A glutamate on a helix, flanked by a cysteine and close to a valine and a leucine, was the most distinctive residue of this site: a negative charge on an otherwise largely nonpolar face. It belonged to the target, a ClpX-type ZB domain-containing protein from Planctomycetota, whose sequence here may be just one domain. The binder was an antibody Fv with a heavy chain (HC) and a light chain (LC). All structures and binding effects described here were model predictions, not experimental findings.

Target sequence: MMHRSGIDDNNVQPEDILCDFCGNTAWANDVPCVEGHQGSIICGNCLSVAYCELVLAKEGEPTEEKCRMCLENREEPVWNGAIEPIASICRRCTKQSSAVLNKSKQWDWSKPTA

Starting design: VH: QVQLQESGPGLVAPSQSLSITCTVSGFSLTSYSDNWVRQPPGKGLEWLGMIDYDGDTSYNSALKSRLSISKDNSKSQVFLKMNSLHTDDTARYYCAREYKRRLAYWGQGTTVTVSS VL: DIVLTQSPASLSASVGETVTITCRASGNAYLLVAWYQQKQGKSPQLLVYYAFFLGDGVPSRFSGSGSGTQYSLKINSLQPDDFGSYYCQHGSKDTLTFGGGTKLEIK

Here is the predicted structure of the unmutated complex.
Amino acid sequence: MMHRSGIDDNNVQPEDILCDFCGNTAWANDVPCVEGHQGSIICGNCLSVAYCELVLAKEGEPTEEKCRMCLENREEPVWNGAIEPIASICRRCTKQSSAVLNKSKQWDWSKPTA
Amino acid sequence: QVQLQESGPGLVAPSQSLSITCTVSGFSLTSYSDNWVRQPPGKGLEWLGMIDYDGDTSYNSALKSRLSISKDNSKSQVFLKMNSLHTDDTARYYCAREYKRRLAYWGQGTTVTVSS
Amino acid sequence: DIVLTQSPASLSASVGETVTITCRASGNAYLLVAWYQQKQGKSPQLLVYYAFFLGDGVPSRFSGSGSGTQYSLKINSLQPDDFGSYYCQHGSKDTLTFGGGTKLEIK
Repeated sequence: MMHRSGIDDNNVQPEDILCDFCGNTAWANDVPCVEGHQGSIICGNCLSVAYCELVLAKEGEPTEEKCRMCLENREEPVWNGAIEPIASICRRCTKQSSAVLNKSKQWDWSKPTA
Repeated sequence: QVQLQESGPGLVAPSQSLSITCTVSGFSLTSYSDNWVRQPPGKGLEWLGMIDYDGDTSYNSALKSRLSISKDNSKSQVFLKMNSLHTDDTARYYCAREYKRRLAYWGQGTTVTVSS
Repeated sequence: DIVLTQSPASLSASVGETVTITCRASGNAYLLVAWYQQKQGKSPQLLVYYAFFLGDGVPSRFSGSGSGTQYSLKINSLQPDDFGSYYCQHGSKDTLTFGGGTKLEIK
């Protein structure tokens, strides 16, 4: 789980929780988000881009890193986030997170279409 | 930090060839492509072509027959050659490095005038 | 090949106003849209990539949005330094194209 710099680790507020892939504030600003393993977070904008590249365009990059969301390496292309340290998301987690967020009643987020 | 600098001939006669060199400095650890973009006076940006990390090229389809892009990794240089120049090829020529789906680094450009 | 149609071609606005520039793609751009600012006599500078993300050092008063074939750049609270030309760009792994540009002038 990524936190803002300079916070007290014993007093983490929702606004201190960031998207692992772009570093923007996640929960506190009513930003569409999905949580994965070990408190990992992908925001709706990052998920839209990952879906377009991995699922619709069938592209992506090779990696030796584990998927941030499921902690597995499937030897398949991934989408890499915009900031250091770079977080990777696999195609399976991209599809699963998109399904979760697309069904959510909390946000007006839609899965990208062809 | 990546920096790019274009060097070209300035003035060239019609029907001749244009050669421009882009010298790249700074360190990059990730995959990238180097792109050529031109801008005629008072007009918009026009992509010409690119060469990727592995040396594969692609070109603007309208100009492809006149363009050649190559590089010399030992000198950190990228080359643009354009044949059969017309006065319409008068423009400022830029090199730019694409990094993670964006042209993040641009040279200052070099002006080429095609005139008799 | 994707063709990008930018509108408006030119725009006059006052400091403090909010403006929106649009970019229409001839086919689905899959969020692979970037925006560039070019001030008179200078090289283009990245503002937005992947339709949504700000480039390094870009003020938060700039924002990008869109999906499918329709994309927009919004500039809140225009500053004197924001006047210049703006270009959208689409790129696949082996092809790039630019919109025709929008000239933003002070009213």

Numbering is sequential along each chain shown and follows no antibody scheme. In the starting design, which served as the first running best, that glutamate, target Glu53, formed a salt bridge with HC Arg101 and a hydrogen bond with LC Tyr50. Residues from CDR-L1 and CDR-L2 lay against the helical face around it.

## Step 1: HC position 100

The first replacement was arginine in place of HC Lys100, a CDR-H3 residue that only grazed target Gly81 and Ile86. Predicted binding was weaker. The arginine formed a salt bridge with target Glu61 and rested against Asn80, so the new contacts did not explain the decline. The starting design remained the running best.

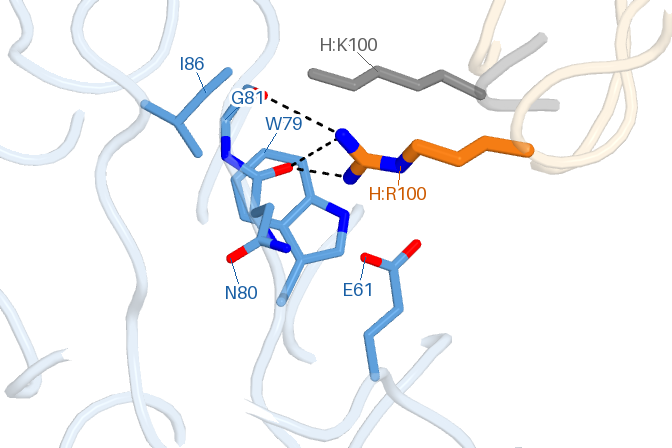
Arginine (orange) in place of HC Lys100 (gray), with target Glu61, Trp79, Asn80, Gly81 and Ile86 in blue. Each close-up shows one of several predicted models, with close polar atoms joined by dashes; the text follows the consensus of the predictions, so the two can differ.

## Step 2: HC position 100 and LC position 32

Arginine in place of HC Lys100 was tried again, now with arginine in place of LC Leu32, a CDR-L1 residue with no lasting target contact. The pair was predicted to boost binding and became the running best.

LC Arg32 formed salt bridges with target Glu53 and Glu59, while HC Arg100 hydrogen-bonded to the backbone of target Asn80 and Gly81. LC Phe53 gained contact with target Val49, and LC Tyr50 lost its hydrogen bond. Since the HC replacement alone had fared worse, the comparison pointed to LC Arg32, probably because it brought positive charge to the glutamates from a previously idle position.

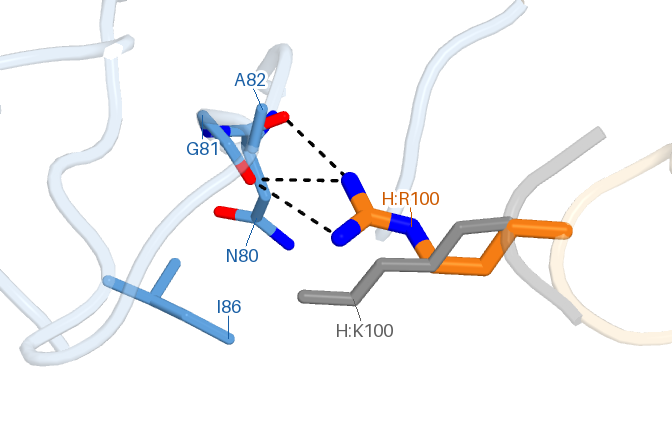
Arginine in place of HC Lys100, with target Asn80, Gly81, Ala82 and Ile86.

## Step 3: LC positions 30 and 52

Phenylalanine went in place of LC Tyr30, which lay against target Cys52 and Leu56, and tyrosine in place of LC Phe52, which lay against target Asn45 and Val49. Together they were predicted to diminish binding, and neither was kept.

LC Phe30 retained the old contacts and added target Ala114, but LC Tyr52 no longer reached Val49, and LC Phe53 came away from target Cys22. Poorer nonpolar packing by CDR-L2 may have been the cost, although the two replacements could not be judged separately.

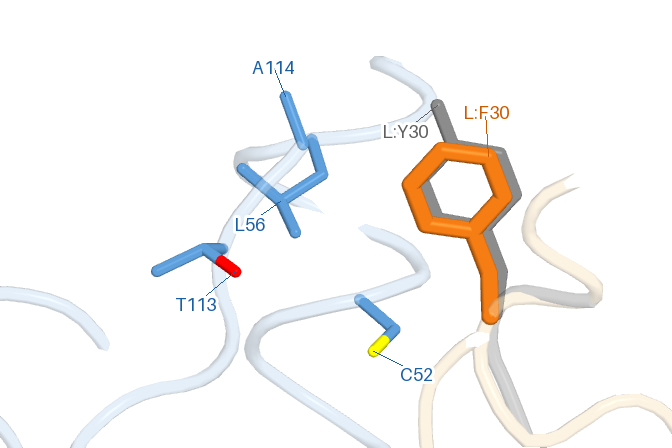
Phenylalanine in place of LC Tyr30, with target Cys52, Leu56, Thr113 and Ala114.

## Step 4: LC position 32

Glycine in place of LC Arg32 removed the side chain that paired with target Glu53 and Glu59. Predicted binding was much weaker, so the arginine stayed.

Glycine held no steady contact. LC Tyr50 exchanged its packing against target Glu53 for a hydrogen bond, and LC Phe53 lost target Cys22. The missing salt bridges were the likeliest cause, perhaps compounded by a more flexible loop.

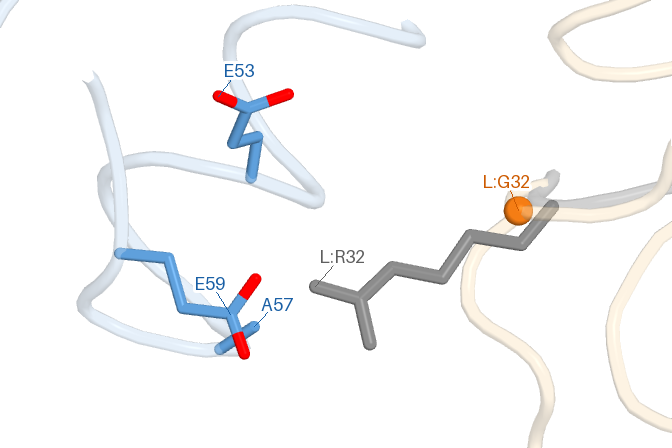
Glycine in place of LC Arg32, with target Glu53, Ala57 and Glu59.

## Step 5: LC position 53

In CDR-L2, isoleucine was put in place of LC Phe53, whose ring nestled among target Cys22, Cys46, Val49, Trp79 and Ala82. This was predicted to diminish binding sharply and was discarded.

Isoleucine only brushed Trp79 and Ala82. Being hydrophobic was apparently not enough: a shorter, branched side chain seemed unable to fill the space that the flat ring had occupied.

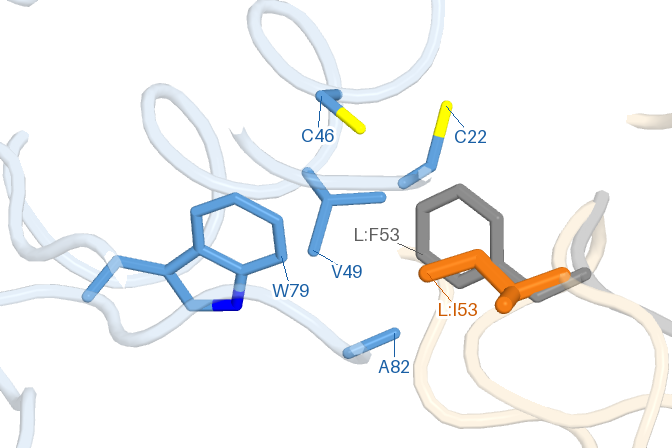
Isoleucine in place of LC Phe53, with target Cys22, Cys46, Val49, Trp79 and Ala82.

## Step 6: HC position 100 and LC position 28

This step combined methionine in place of HC Arg100 with aspartate in place of LC Asn28. Both old residues hydrogen-bonded to the target backbone, the arginine at Asn80 and Gly81 and the asparagine at Thr113. Predicted binding was far weaker, and the running best stood.

The complex could not be modelled with confidence, so no new contacts could be read. Removing a positive charge and adding a negative one may have suited this acidic site poorly, but neither replacement could be singled out.

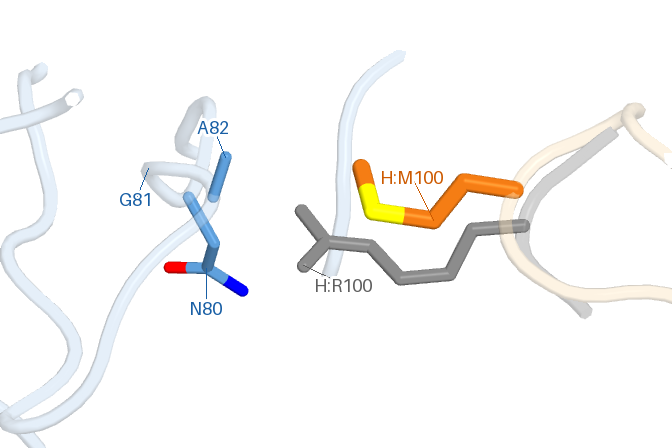
Methionine in place of HC Arg100, with target Asn80, Gly81 and Ala82.

## Step 7: HC position 101

Threonine was tried in place of HC Arg101, the CDR-H3 residue that formed salt bridges with target Glu53 and Glu59. Predicted binding was stronger, and this design became the running best.

Threonine made no persistent target contact, while LC Tyr50 recovered its hydrogen bond to Glu53. LC Arg32 already served the same glutamates, so the two arginines may have crowded and repelled each other. A salt bridge can be worth less than it looks when another residue competes for its partner.

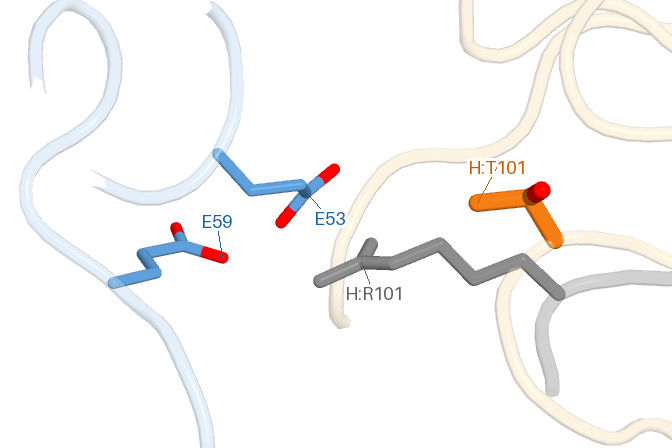
Threonine in place of HC Arg101, with target Glu53 and Glu59.

## Step 8: HC position 100

Next came glutamine in place of HC Arg100, which in the model of this running best only skimmed target Glu61 and Asn80. A large drop in binding was predicted, and arginine was retained.

Glutamine skimmed the same residues, so direct contacts did not account for the difference. The lost positive charge might have, since attraction to an acidic surface can act without close contact.

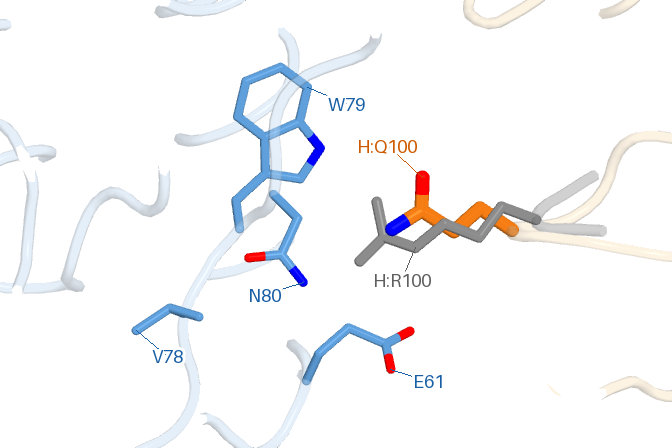
Glutamine in place of HC Arg100, with target Glu61, Val78, Trp79 and Asn80.

## Step 9: HC position 100

Serine in place of HC Arg100 put a small polar group where the long side chain had lightly touched target Glu61 and Asn80. Predicted binding was much weaker, leaving the running best unchanged.

Serine had no stable target contact, and LC Tyr50 lost its hydrogen bond to target Glu53. As with glutamine, the absent charge was a plausible cause, here joined by a loss of reach.

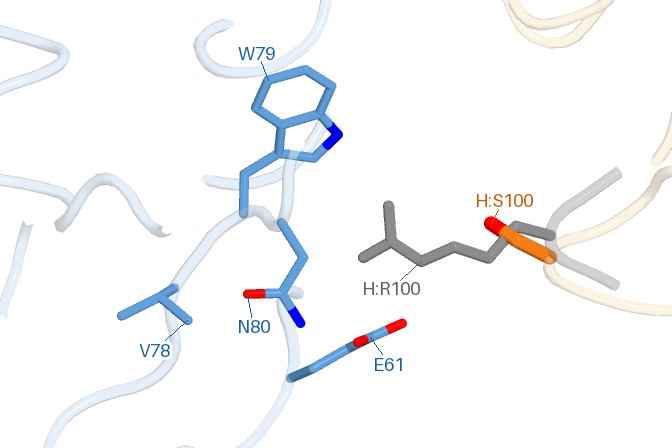
Serine in place of HC Arg100, with target Glu61, Val78, Trp79 and Asn80.

## Step 10: LC position 30

Leucine went in place of LC Tyr30, which at this stage rested on target Cys52, Leu56 and Ala114. The replacement was predicted to boost binding and was carried forward.

Leucine kept Cys52 and Leu56 but gave up Ala114, and the hydrogen bond from LC Tyr50 to target Glu53 disappeared. Fewer contacts could hardly explain a gain; possibly a compact aliphatic side chain fitted this nonpolar stretch of helix more comfortably than a ring.

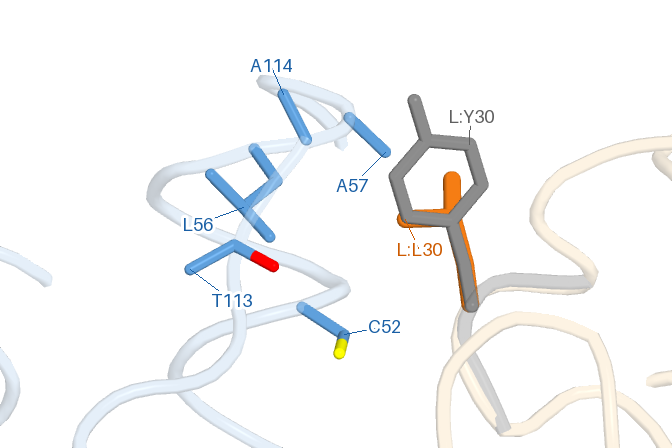
Leucine in place of LC Tyr30, with target Cys52, Leu56, Ala57, Thr113 and Ala114.

## Step 11: LC positions 28 and 30

Threonine in place of LC Asn28 was paired with asparagine in place of LC Leu30. The old residues had, respectively, hydrogen-bonded to the backbone of target Thr113 and covered target Cys52 and Leu56. Predicted binding was far weaker, and both replacements were dropped.

LC Thr28 made only glancing contact with target Thr113 and Ala114, and LC Asn30 kept Cys52 but not Leu56. The lost hydrogen bond, the polar amide on a nonpolar patch, or both could have been responsible.

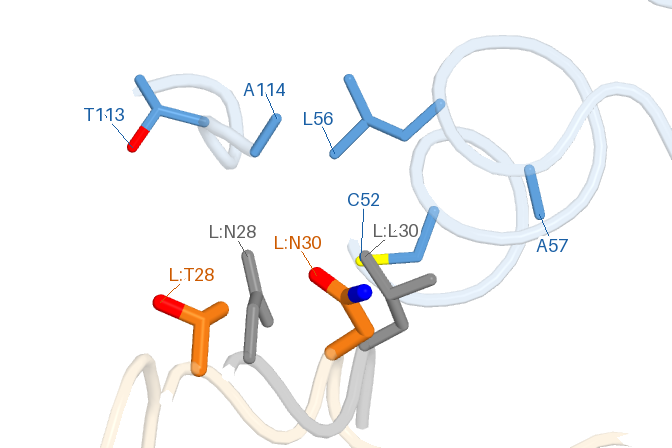
Asparagine in place of LC Leu30 and threonine in place of LC Asn28, with target Cys52, Leu56, Ala57, Thr113 and Ala114.

## Step 12: LC position 31

Phenylalanine was put in place of LC Leu31, a CDR-L1 residue seated on target Ser48, Val49 and Cys52. It was predicted to diminish binding, so leucine remained.

The ring preserved those contacts and reached target Pro112, but neighboring LC Leu30 lost target Leu56. The extra bulk probably shifted the loop, trading a useful contact on the helix for a peripheral one.

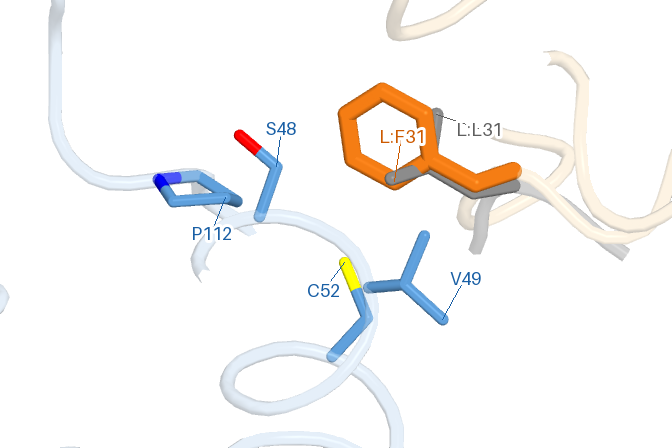
Phenylalanine in place of LC Leu31, with target Ser48, Val49, Cys52 and Pro112.

## Step 13: HC position 100

Lysine in place of HC Arg100 restored the starting residue, at a point when the arginine again hydrogen-bonded to the backbone of target Asn80 and Gly81. Predicted binding was essentially unchanged, and the running best kept arginine.

Lysine made only faint contact with Gly81, which suggested that those hydrogen bonds mattered less than the positive charge both residues carry. Step 1 had likewise shown no advantage for arginine over lysine.

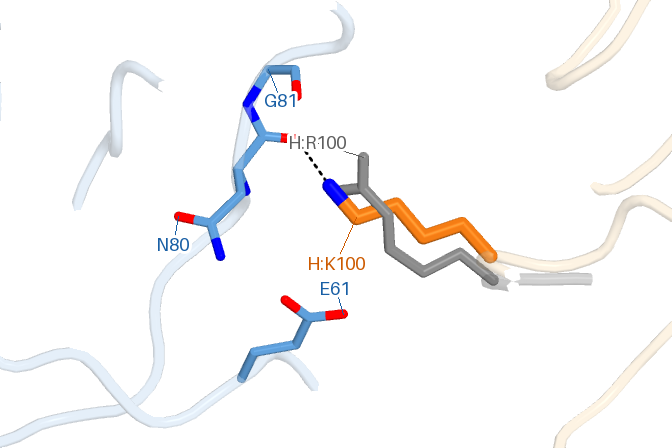
Lysine in place of HC Arg100, with target Glu61, Asn80 and Gly81.

## Step 14: HC position 100 and LC position 30

Histidine went in place of both HC Arg100, which bonded to the backbone of target Asn80 and Gly81, and LC Leu30, which covered target Cys52 and Leu56. Predicted binding was weaker, and the pair was set aside.

HC His100 lay against target Glu61 and hydrogen-bonded to it. LC His30 kept Cys52 and bonded to the backbone of target Thr113, but lost Leu56. Histidine is mostly uncharged at neutral pH and more polar than leucine, so either position could have contributed.

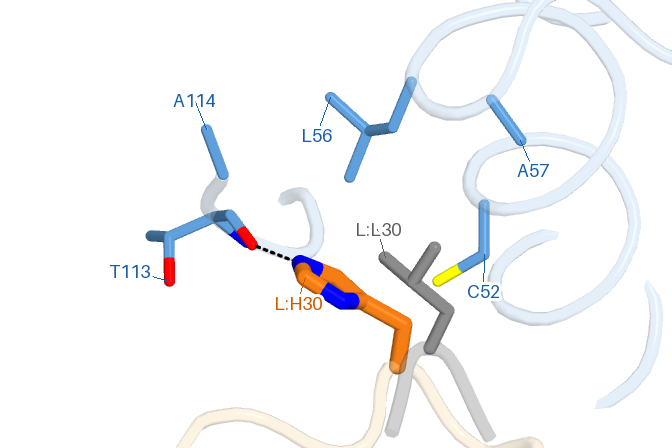
Histidine in place of LC Leu30, with target Cys52, Leu56, Ala57, Thr113 and Ala114.

## Step 15: HC position 100

Tryptophan in place of HC Arg100 substituted a large aromatic group for the side chain bonded to the backbone of target Asn80 and Gly81. The replacement was predicted to diminish binding greatly and was not kept.

Tryptophan packed against target Glu61 and Trp79 and hydrogen-bonded to Glu61, while LC Phe53 lost target Ala82. Added surface contact apparently could not make up for the missing charge, and the bulk may have disturbed the neighboring packing.

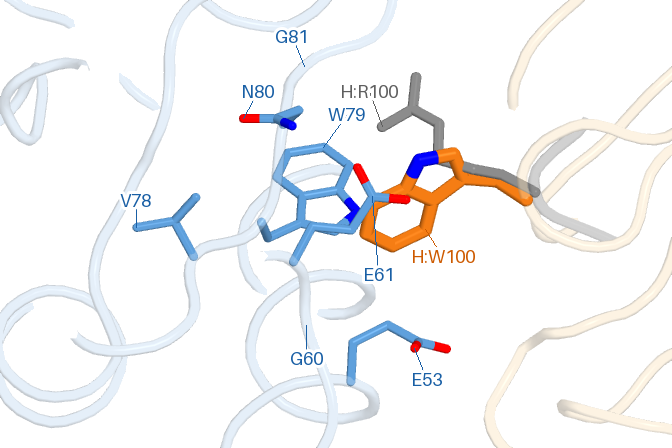
Tryptophan in place of HC Arg100, with target Glu53, Glu61, Trp79, Asn80 and Gly81.

## Step 16: LC position 49

Valine was tried in place of LC Tyr49, a framework residue in marginal contact with target Ala82. Predicted binding stayed about level, and tyrosine was retained.

Valine had no consistent target contact, while LC Phe53 picked up target Asn45. This position seemed to lie at the rim of the interface and contribute little.

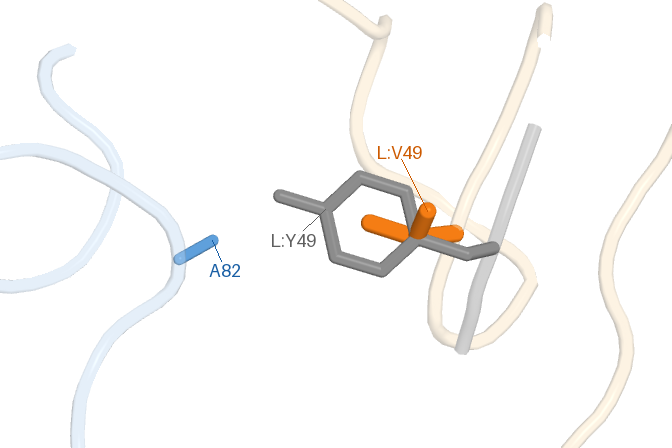
Valine in place of LC Tyr49, with target Ala82.

## The overall best and what the target wanted

The overall best was the design from step 10, carrying HC Arg100, HC Thr101, LC Leu30 and LC Arg32. Its predicted binding was far stronger than that of the starting design, and its interface was modelled with confidence.

Final design: VH: QVQLQESGPGLVAPSQSLSITCTVSGFSLTSYSDNWVRQPPGKGLEWLGMIDYDGDTSYNSALKSRLSISKDNSKSQVFLKMNSLHTDDTARYYCAREYRTRLAYWGQGTTVTVSS VL: DIVLTQSPASLSASVGETVTITCRASGNALLRVAWYQQKQGKSPQLLVYYAFFLGDGVPSRFSGSGSGTQYSLKINSLQPDDFGSYYCQHGSKDTLTFGGGTKLEIK

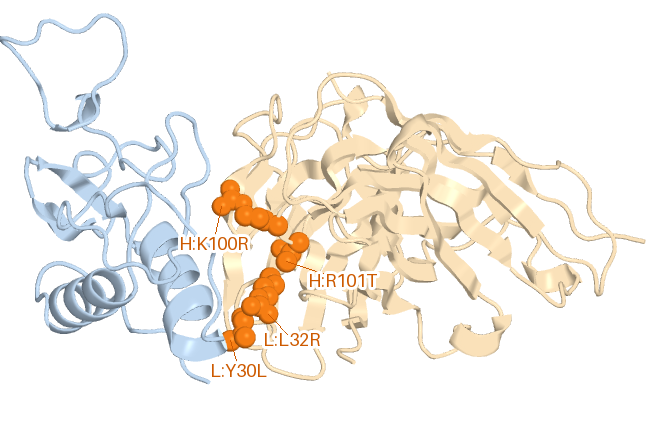
The whole final complex, with the target pale blue, the binder pale orange and the side chains that differ from the start as orange spheres.

The predictions favored a well-fitted nonpolar surface on the LC. That meant an aromatic ring at LC position 53, among target Cys22, Cys46, Val49, Trp79 and Ala82, and leucines at LC positions 30 and 31, along the helix from target Ser48 to Leu56. LC Tyr50 and Phe52 added packing around target Val49, and LC Asn28 bonded to the backbone of target Thr113, though none of these was replaced on its own.

The predictions also favored positive charge in two places: arginine at LC position 32, facing target Glu53 and Glu59, and arginine or lysine at HC position 100, near target Glu61, Asn80 and Gly81. With LC Arg32 present, threonine was preferred to a competing arginine at HC position 101. The choices to avoid, by these predictions, were uncharged residues at HC position 100, loss of LC Arg32, a smaller branched side chain at LC position 53, extra bulk at LC position 31 and, less certainly, polar residues at LC position 30.